User: The target is an archaeal deoxycytidine triphosphate deaminase, and the binder is a 77-residue minibinder.

Target sequence: MKAIKKKEIAVTPFVPACVGPCSVDMHLGNDFKVFVNEKGTKEVKDAPDAIGLGAFRRVVLKDSDFLSLKPGELVLGVTKERIRISKRYCATIDGRSRFARAGLLVHVSSSLIQPNCDNVQVLEIANLSPFTLKLKPGLRVCQVVFHTLTSPAEYKGGFRLQKRP

Starting binder: GPPPKYELTIERVIDPDDGRPMEVVELRSIKTGKLVAHAKIRLSDGDIDADEILSFEIVDPSKTENNLFFERLFGLN

The two are predicted to dock like this:
Amino acid sequence: MKAIKKKEIAVTPFVPACVGPCSVDMHLGNDFKVFVNEKGTKEVKDAPDAIGLGAFRRVVLKDSDFLSLKPGELVLGVTKERIRISKRYCATIDGRSRFARAGLLVHVSSSLIQPNCDNVQVLEIANLSPFTLKLKPGLRVCQVVFHTLTSPAEYKGGFRLQKRP
Amino acid sequence: GPPPKYELTIERVIDPDDGRPMEVVELRSIKTGKLVAHAKIRLSDGDIDADEILSFEIVDPSKTENNLFFERLFGLN
Repeated sequence: MKAIKKKEIAVTPFVPACVGPCSVDMHLGNDFKVFVNEKGTKEVKDAPDAIGLGAFRRVVLKDSDFLSLKPGELVLGVTKERIRISKRYCATIDGRSRFARAGLLVHVSSSLIQPNCDNVQVLEIANLSPFTLKLKPGLRVCQVVFHTLTSPAEYKGGFRLQKRP
Repeated sequence: GPPPKYELTIERVIDPDDGRPMEVVELRSIKTGKLVAHAKIRLSDGDIDADEILSFEIVDPSKTENNLFFERLFGLN
């Protein structure tokens, strides 16, 4: 991809076979937040971390391990790849429809990757199937599609350099 | 709810026949470890939804609810 050779876009790790004409395939990383199973009613508030207030534990898996999701479980994860883009680009994220049709939702709530960002993508992973799902790090889960901006721009928000979920 | 009886594993591997990446999907009984169904999917470079089912087999068709789920995963029927 021409923009990668000009260093306007960097993908780490870089795997040429995962690069399309305007896109890069993304894979399940190794770092997760697993929520403690809580019961009862929670009020959803319009505050920065109101939805994320549940108890959780961090799980870091080797490439040889499986992430195990029971029916109804939600975990946070990250992509394996870190994406850096210049102020001349933005990007969007496309999920994988085959998984979604089976009740494995790999969602990216912040699917717009802003100009001048250098981060990993946080994944919301939910199992709506009746099965225990076992997912290995490195599974292809989404792709990033790059767009050229008509004018350079940059993002200065708090997630610009995020490295963990 | 009742504990799950089956596990579905999805793993990206290198196809030994041609050196290209593929996914191996297996449905197994948690209790017995017995394989109930399996499939292999060819991955396309740069297009996340342009994959191809290389093989698909339901080893134990007597497990109707599992078969329906697995068929939905692959868009069969």

What does the site look like?

Expert: It includes a target strand running from T132 to K136, the neighboring loop residue F131, and a positively charged region around target R96, R98, R101 and R140. The binder's first strand pairs with that strand, its helix lies against target F131 and A102, and one of its loops reaches target S23, D25 and Q143. All structures and outcomes here are computed predictions, not experimental measurements.

User: Binder D45, in that loop, rests against target A17. What does D45P do?

Expert: It is favored by the calculation and becomes the parent sequence, the basis for comparison. Proline contacts target C18, binder I48 gains a backbone hydrogen bond to target R140, and binder L73 meets target F99. Proline may steady the loop in a useful shape.

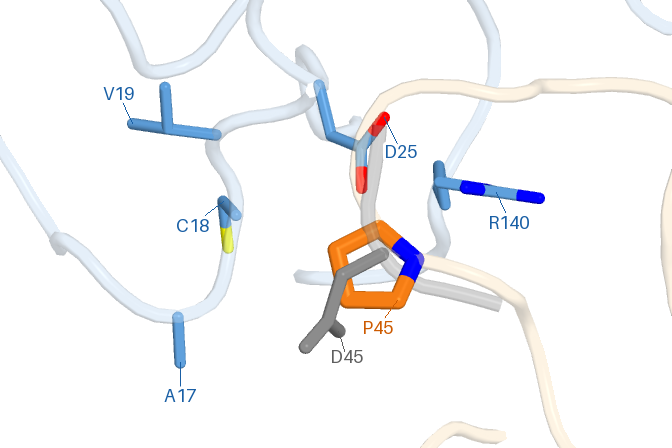
D45P near target A17, C18 and D25, with the old side chain gray, the new one orange and target residues blue. Here and below, any dashes link polar atoms that lie close in one sampled model; some don't hold up in repeat predictions, and the text doesn't count them.

User: In the helix, binder N66 touches target F131. How does N66L fare?

Expert: It is predicted to be harmless but no improvement, so N66 stays. Leucine also touches target F131, while the helix loses contacts with target S129 and F99. A more hydrophobic side chain apparently adds little here.

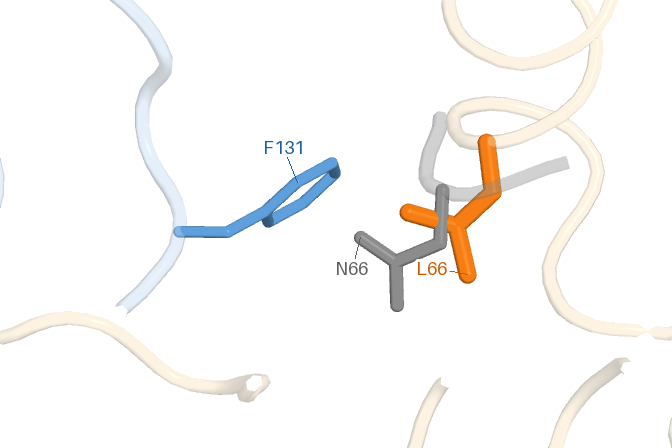
N66L beside target F131.

User: Binder V25, on the second strand, has no consistent target contact. What about V25Y?

Expert: This is a better predicted binder, and Y25 is carried forward. Tyrosine grazes target R96, R98 and F99, although binder D51 loses its salt bridge to target R96 and binder L73 leaves target F99. The ring may fill space that valine cannot reach.

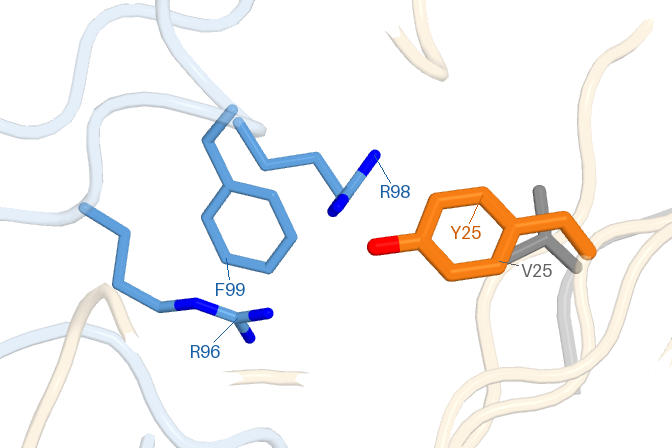
V25Y near target R96, R98 and F99.

User: Binder Y6 lies against target F131 and pairs with the backbone of target T132. Binder T9 brushes target F66 and K134, and binder R72 brushes target R101. What happens with Y6S, T9Q and R72E together?

Expert: They are strongly disfavored by the calculation and are dropped. No reliable binding arrangement emerges. Losing the aromatic ring against target F131 is a plausible cause, but this trial cannot separate the three substitutions.

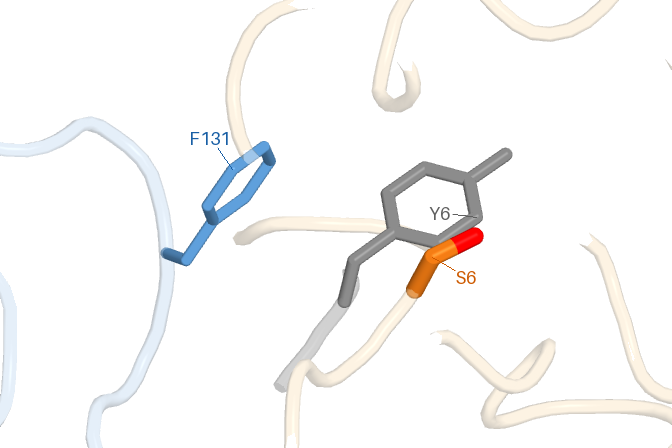
Y6S beside target F131, with the variant overlaid on the earlier pose.

User: Binder I41, on the third strand, just reaches target R96 and R98. And I41V?

Expert: The calculation is indifferent, so the parent sequence stands. Valine has no consistent target contact, and binder D51 regains its salt bridge to target R96. Isoleucine's extra reach seems to matter little.

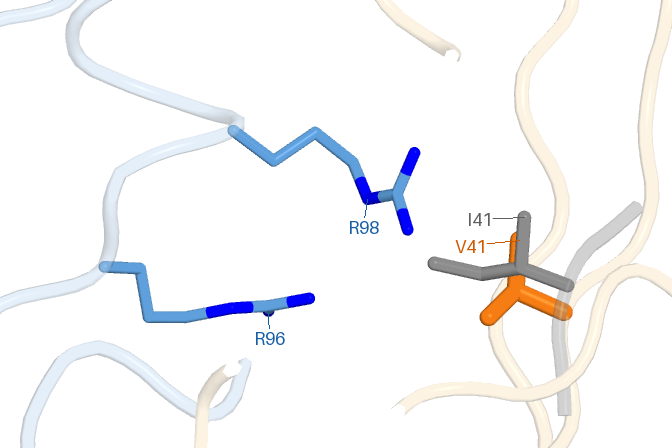
I41V near target R96 and R98.

User: Binder F74, in the helix, leans on target R98. What does F74Q do?

Expert: It is predicted to be very harmful, and F74 stays. The variant cannot be placed on the target with confidence. A phenyl ring probably gives the arginine a broad packing surface that flexible, polar glutamine lacks.

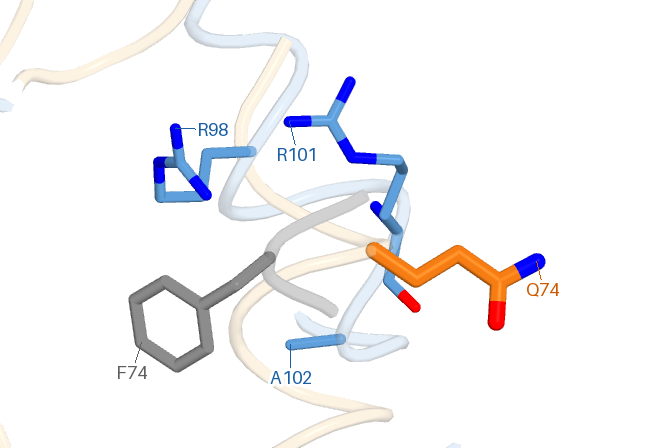
F74Q near target R98, R101 and A102, with the variant overlaid on the earlier pose.

User: Binder loop residue D47 lightly contacts target D25, R140 and Q143. How about D47Y?

Expert: It is predicted to be neutral and is not kept. Tyrosine reaches target P21, and binder D51 gains salt bridges to target R96 and R140, yet these additions bring no clear advantage.

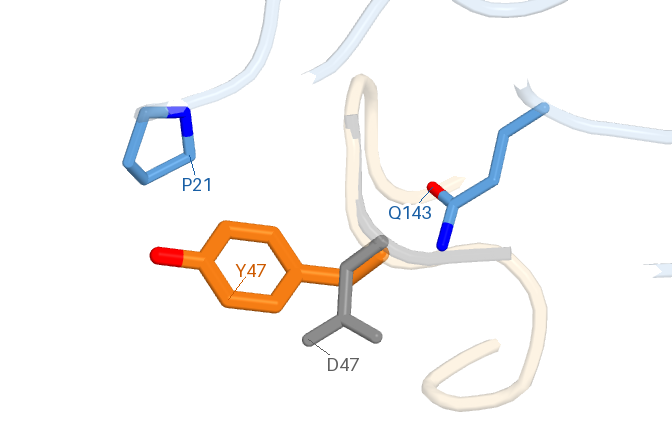
D47Y near target P21 and Q143.

User: Binder I48 nestles among target G95, R96, R140, C142 and Q143, with backbone hydrogen bonds to R140 and Q143. Binder R72 skims target R101. What about I48D with R72F?

Expert: The pair makes a poorer predicted binder and is set aside. Aspartate forms salt bridges with target R96 and R140 and hydrogen bonds with target S97 and R98. Phenylalanine contacts target A102, L104, F131 and L133. However, the original backbone bonds of binder residue 48 disappear, as do bonds from binder G46 to target S23 and from binder D49 to the target S97 backbone. The new contacts may not repay the loop's lost fit, though either substitution could be responsible.

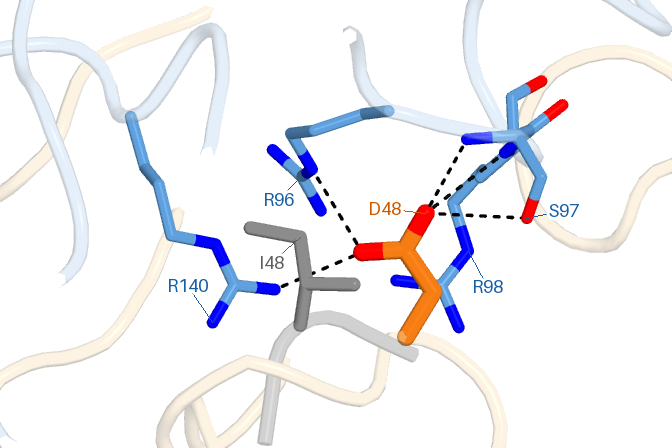
I48D among target R96, S97, R98 and R140, with the old binder overlaid on the new pose.

User: Binder D51, on the fourth strand, forms a salt bridge with target R98. How does D51I fare?

Expert: The calculation strongly disfavors it, so D51 remains. No dependable complex is predicted. Isoleucine probably leaves this arginine-rich patch without a well-placed negative charge.

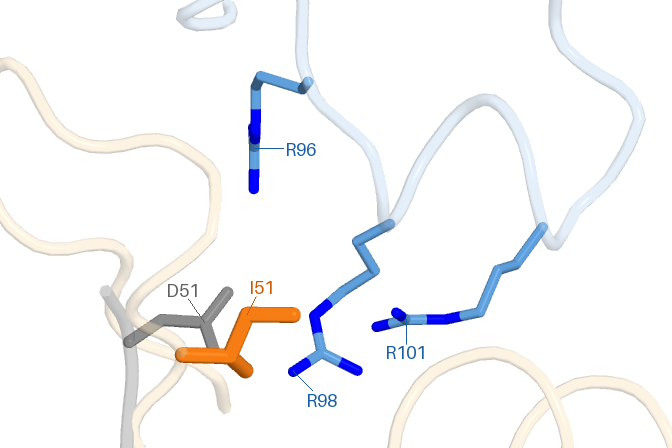
D51I near target R96, R98 and R101, with the variant overlaid on the earlier pose.

User: Binder E11 and D51 form salt bridges with target K136 and R98 respectively, and binder L43 touches target R140. What about E11P, L43M and D51M?

Expert: Together they are predicted to be very harmful, and none is kept. The binding geometry is uncertain. Given D51I, losing the aspartate may be enough, though proline could also distort the pairing strand.

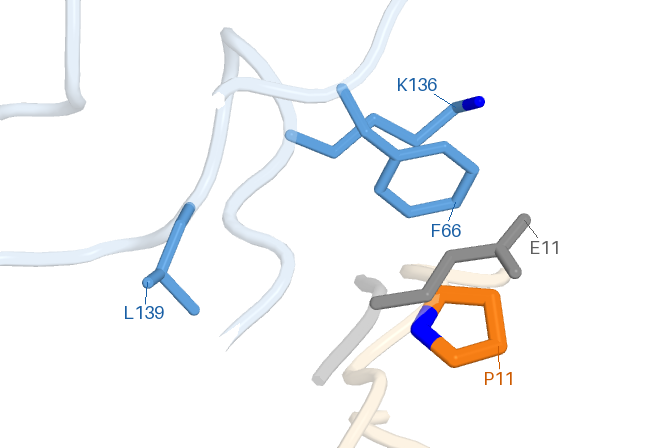
E11P near target F66, K136 and L139.

User: Binder Y6 contacts target F131 and T132. Binder L73 sits against target R98, R101 and A102, with backbone hydrogen bonds to both arginines. What do Y6F and L73I do?

Expert: The combination is predicted to be helpful, and both enter the parent sequence. Phenylalanine keeps tyrosine's contacts, suggesting that the hydroxyl is dispensable. Isoleucine holds target R98 and A102 but releases R101, and binder I10 loses contact with target F99. These contacts do not explain the gain.

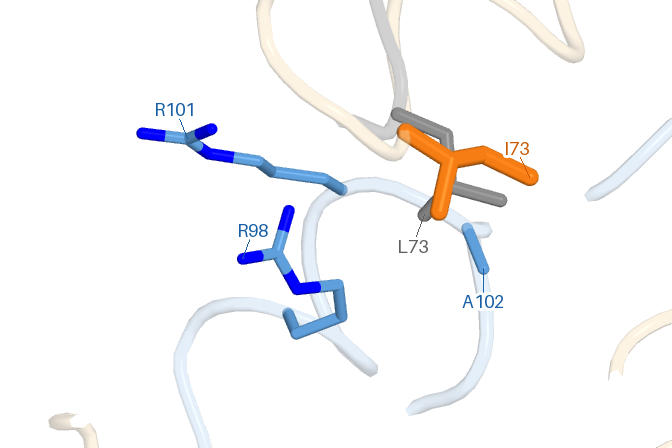
L73I near target R98, R101 and A102.

User: Binder E11 pairs its charge with target K136. What happens with E11Q?

Expert: It is an equally good predicted binder, so E11 stays. Glutamine hydrogen bonds to target K136 and rests against both it and target F66, which may compensate for the lost salt bridge.

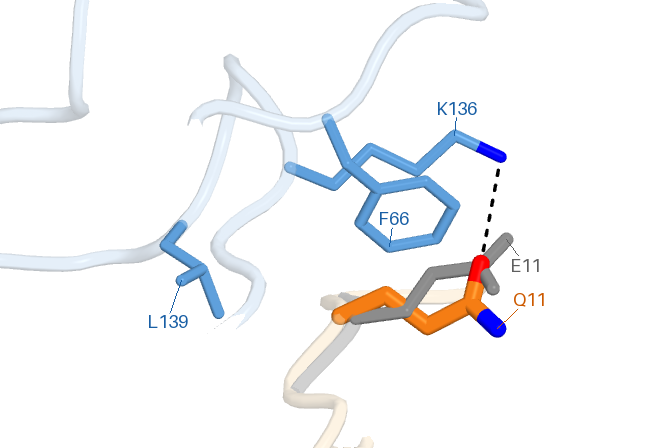
E11Q near target F66, K136 and L139.

User: Binder F69, in the helix, touches target A102, S129, P130 and F131. And F69I?

Expert: The calculation shows no clear preference, and F69 is retained. Isoleucine keeps only target P130 and F131, so a smaller hydrophobic contact appears sufficient.

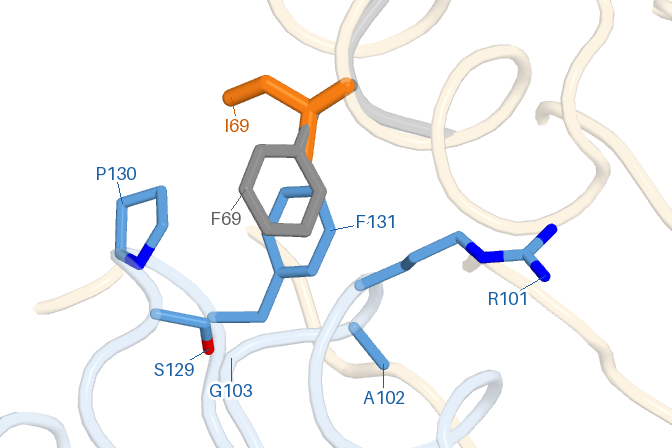
F69I near target A102, S129, P130 and F131.

User: Binder E23, on the second strand, forms a salt bridge with target R96 and touches target L139. What does E23K do?

Expert: It gives a much poorer predicted binder and is discarded. The variant has no trustworthy placement. Reversing the charge likely turns attraction to target R96 into repulsion.

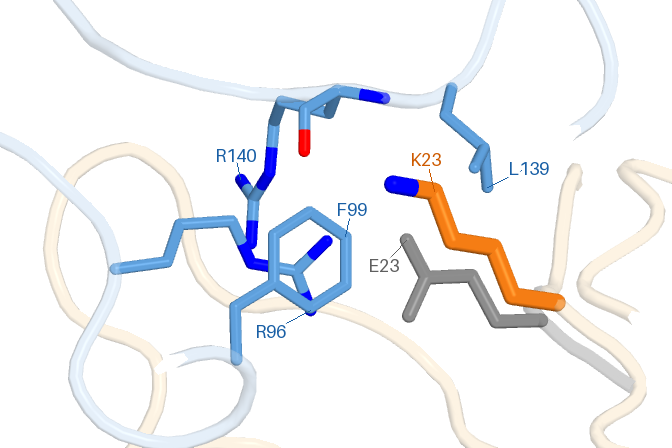
E23K near target R96, L139 and R140, with the variant overlaid on the earlier pose.

User: Binder P45 now only grazes target A17, D25 and R140. How about P45Y?

Expert: It is predicted to be harmless, without a gain, so proline stays. Tyrosine lies against target C18 and D25, and binder G46 trades its backbone bond to target S23 for one to Q143. Added packing may offset the loss of proline's rigidity.

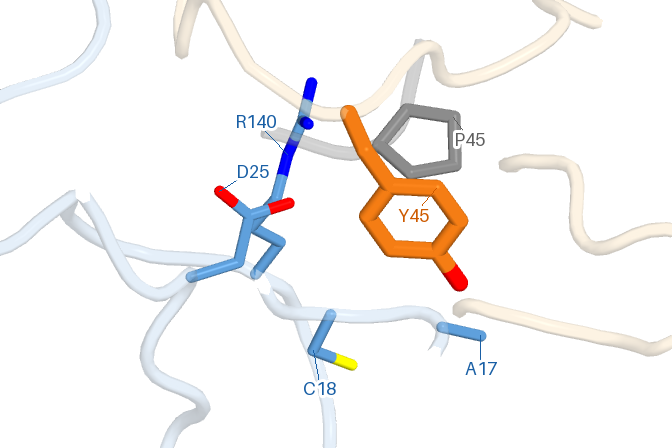
P45Y near target A17, C18, D25 and R140.

User: Binder S44 makes a backbone hydrogen bond to target R140, and binder I73 contacts target R98 and A102. What about S44R with I73L?

Expert: This pair is disfavored by the calculation and is not adopted. Both positions keep their contacts. Binder F74 loses target R98, while binder P45 gains packing against target A17 and binder D51 bridges to target R96. Arginine may be unwelcome near target R140, or restoring leucine may shift the helix; the trial cannot distinguish these.

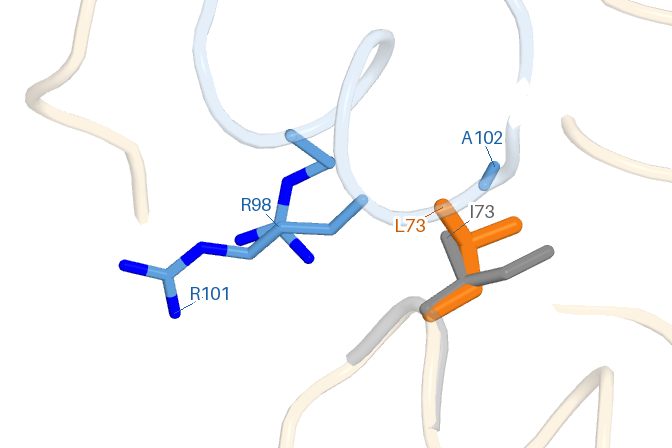
I73L near target R98, R101 and A102.

User: Binder T9 contacts target F66 and K134, binder R12 contacts target H27, G138 and L139, and binder N66 contacts target F131. How do T9A, R12L and N66A fare?

Expert: They are favored by the calculation, and all three join the parent sequence. Binder A9 keeps target F66, L12 brushes target G138 and L139, and A66 just reaches target F131. That ring gains binder P4 but loses binder L8 and L27, and binder F69 leaves target P130. The thinner contacts do not explain the result. Removing a positive charge near a basic surface might help, but no substitution is isolated.

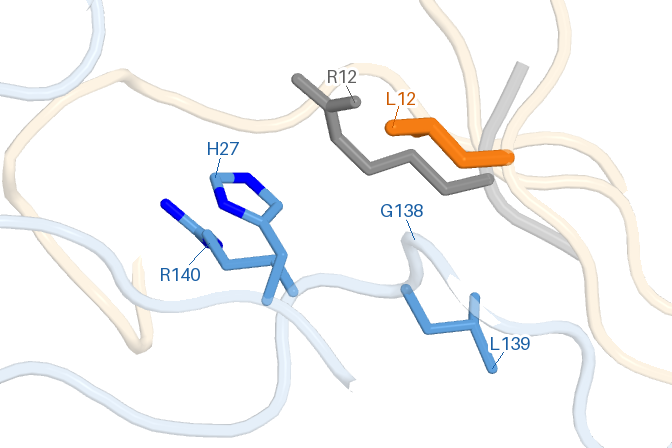
R12L near target H27, G138, L139 and R140.

User: Binder D51 and F74 both engage target R98, and binder A66 skims target F131. What happens with D51E, A66L and F74Y?

Expert: The set is predicted to be very harmful, and the parent sequence stands. Glutamate still touches target R98 but forms its salt bridge with R96. Leucine and tyrosine keep their predecessors' contacts, while target F131 exchanges binder P4 for L27. Since leucine at binder position 66 is tolerated in an earlier trial, the longer acid or the added hydroxyl is the likelier cause.

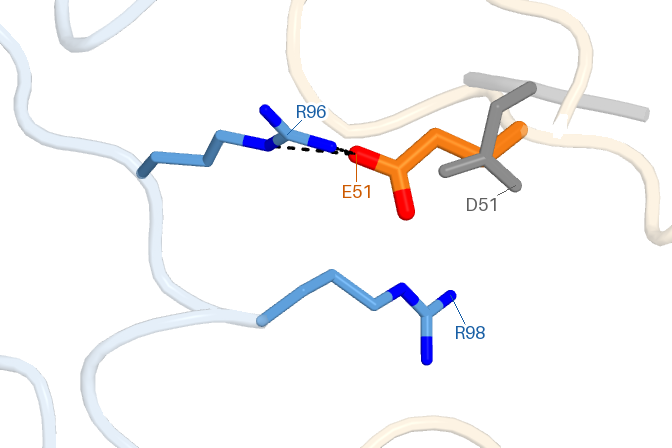
D51E near target R96 and R98.

User: Which design is best overall?

Expert: The one carrying Y6F, T9A, R12L, V25Y, D45P, N66A and L73I. It is a far better predicted binder than the start, with a confidently modelled interface.

Its sequence: GPPPKFELAIELVIDPDDGRPMEVYELRSIKTGKLVAHAKIRLSPGDIDADEILSFEIVDPSKTEANLFFERIFGLN

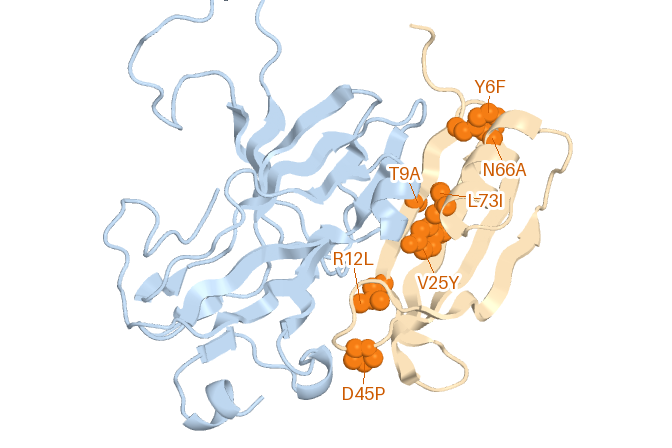
The final complex, with the target pale blue, the binder pale orange and side chains that differ from the start as orange spheres.

User: What does this target want from a binder?

Expert: The predictions favor a binder strand, residues 6 to 10, paired with the backbone of target T132 to K136, apparently with an aromatic ring at position 6 against target F131. They favor acids at binder E23 and D51 facing target R96 and R98, phenylalanine at binder 74 against target R98, and tyrosine over valine at binder 25. In the binder loop, proline or tyrosine suits position 45. Hydrophobic I48 and I73 look worth keeping, though that evidence comes from combined substitutions.

There is room for variation at binder positions 11, 41, 47, 66 and 69, where the single substitutions tried change little. The predictions argue against a positive charge at binder 23, a hydrophobic replacement at 51 and glutamine at 74. Even conservative changes around target R98 call for caution, and added contacts alone do not make a better predicted binder.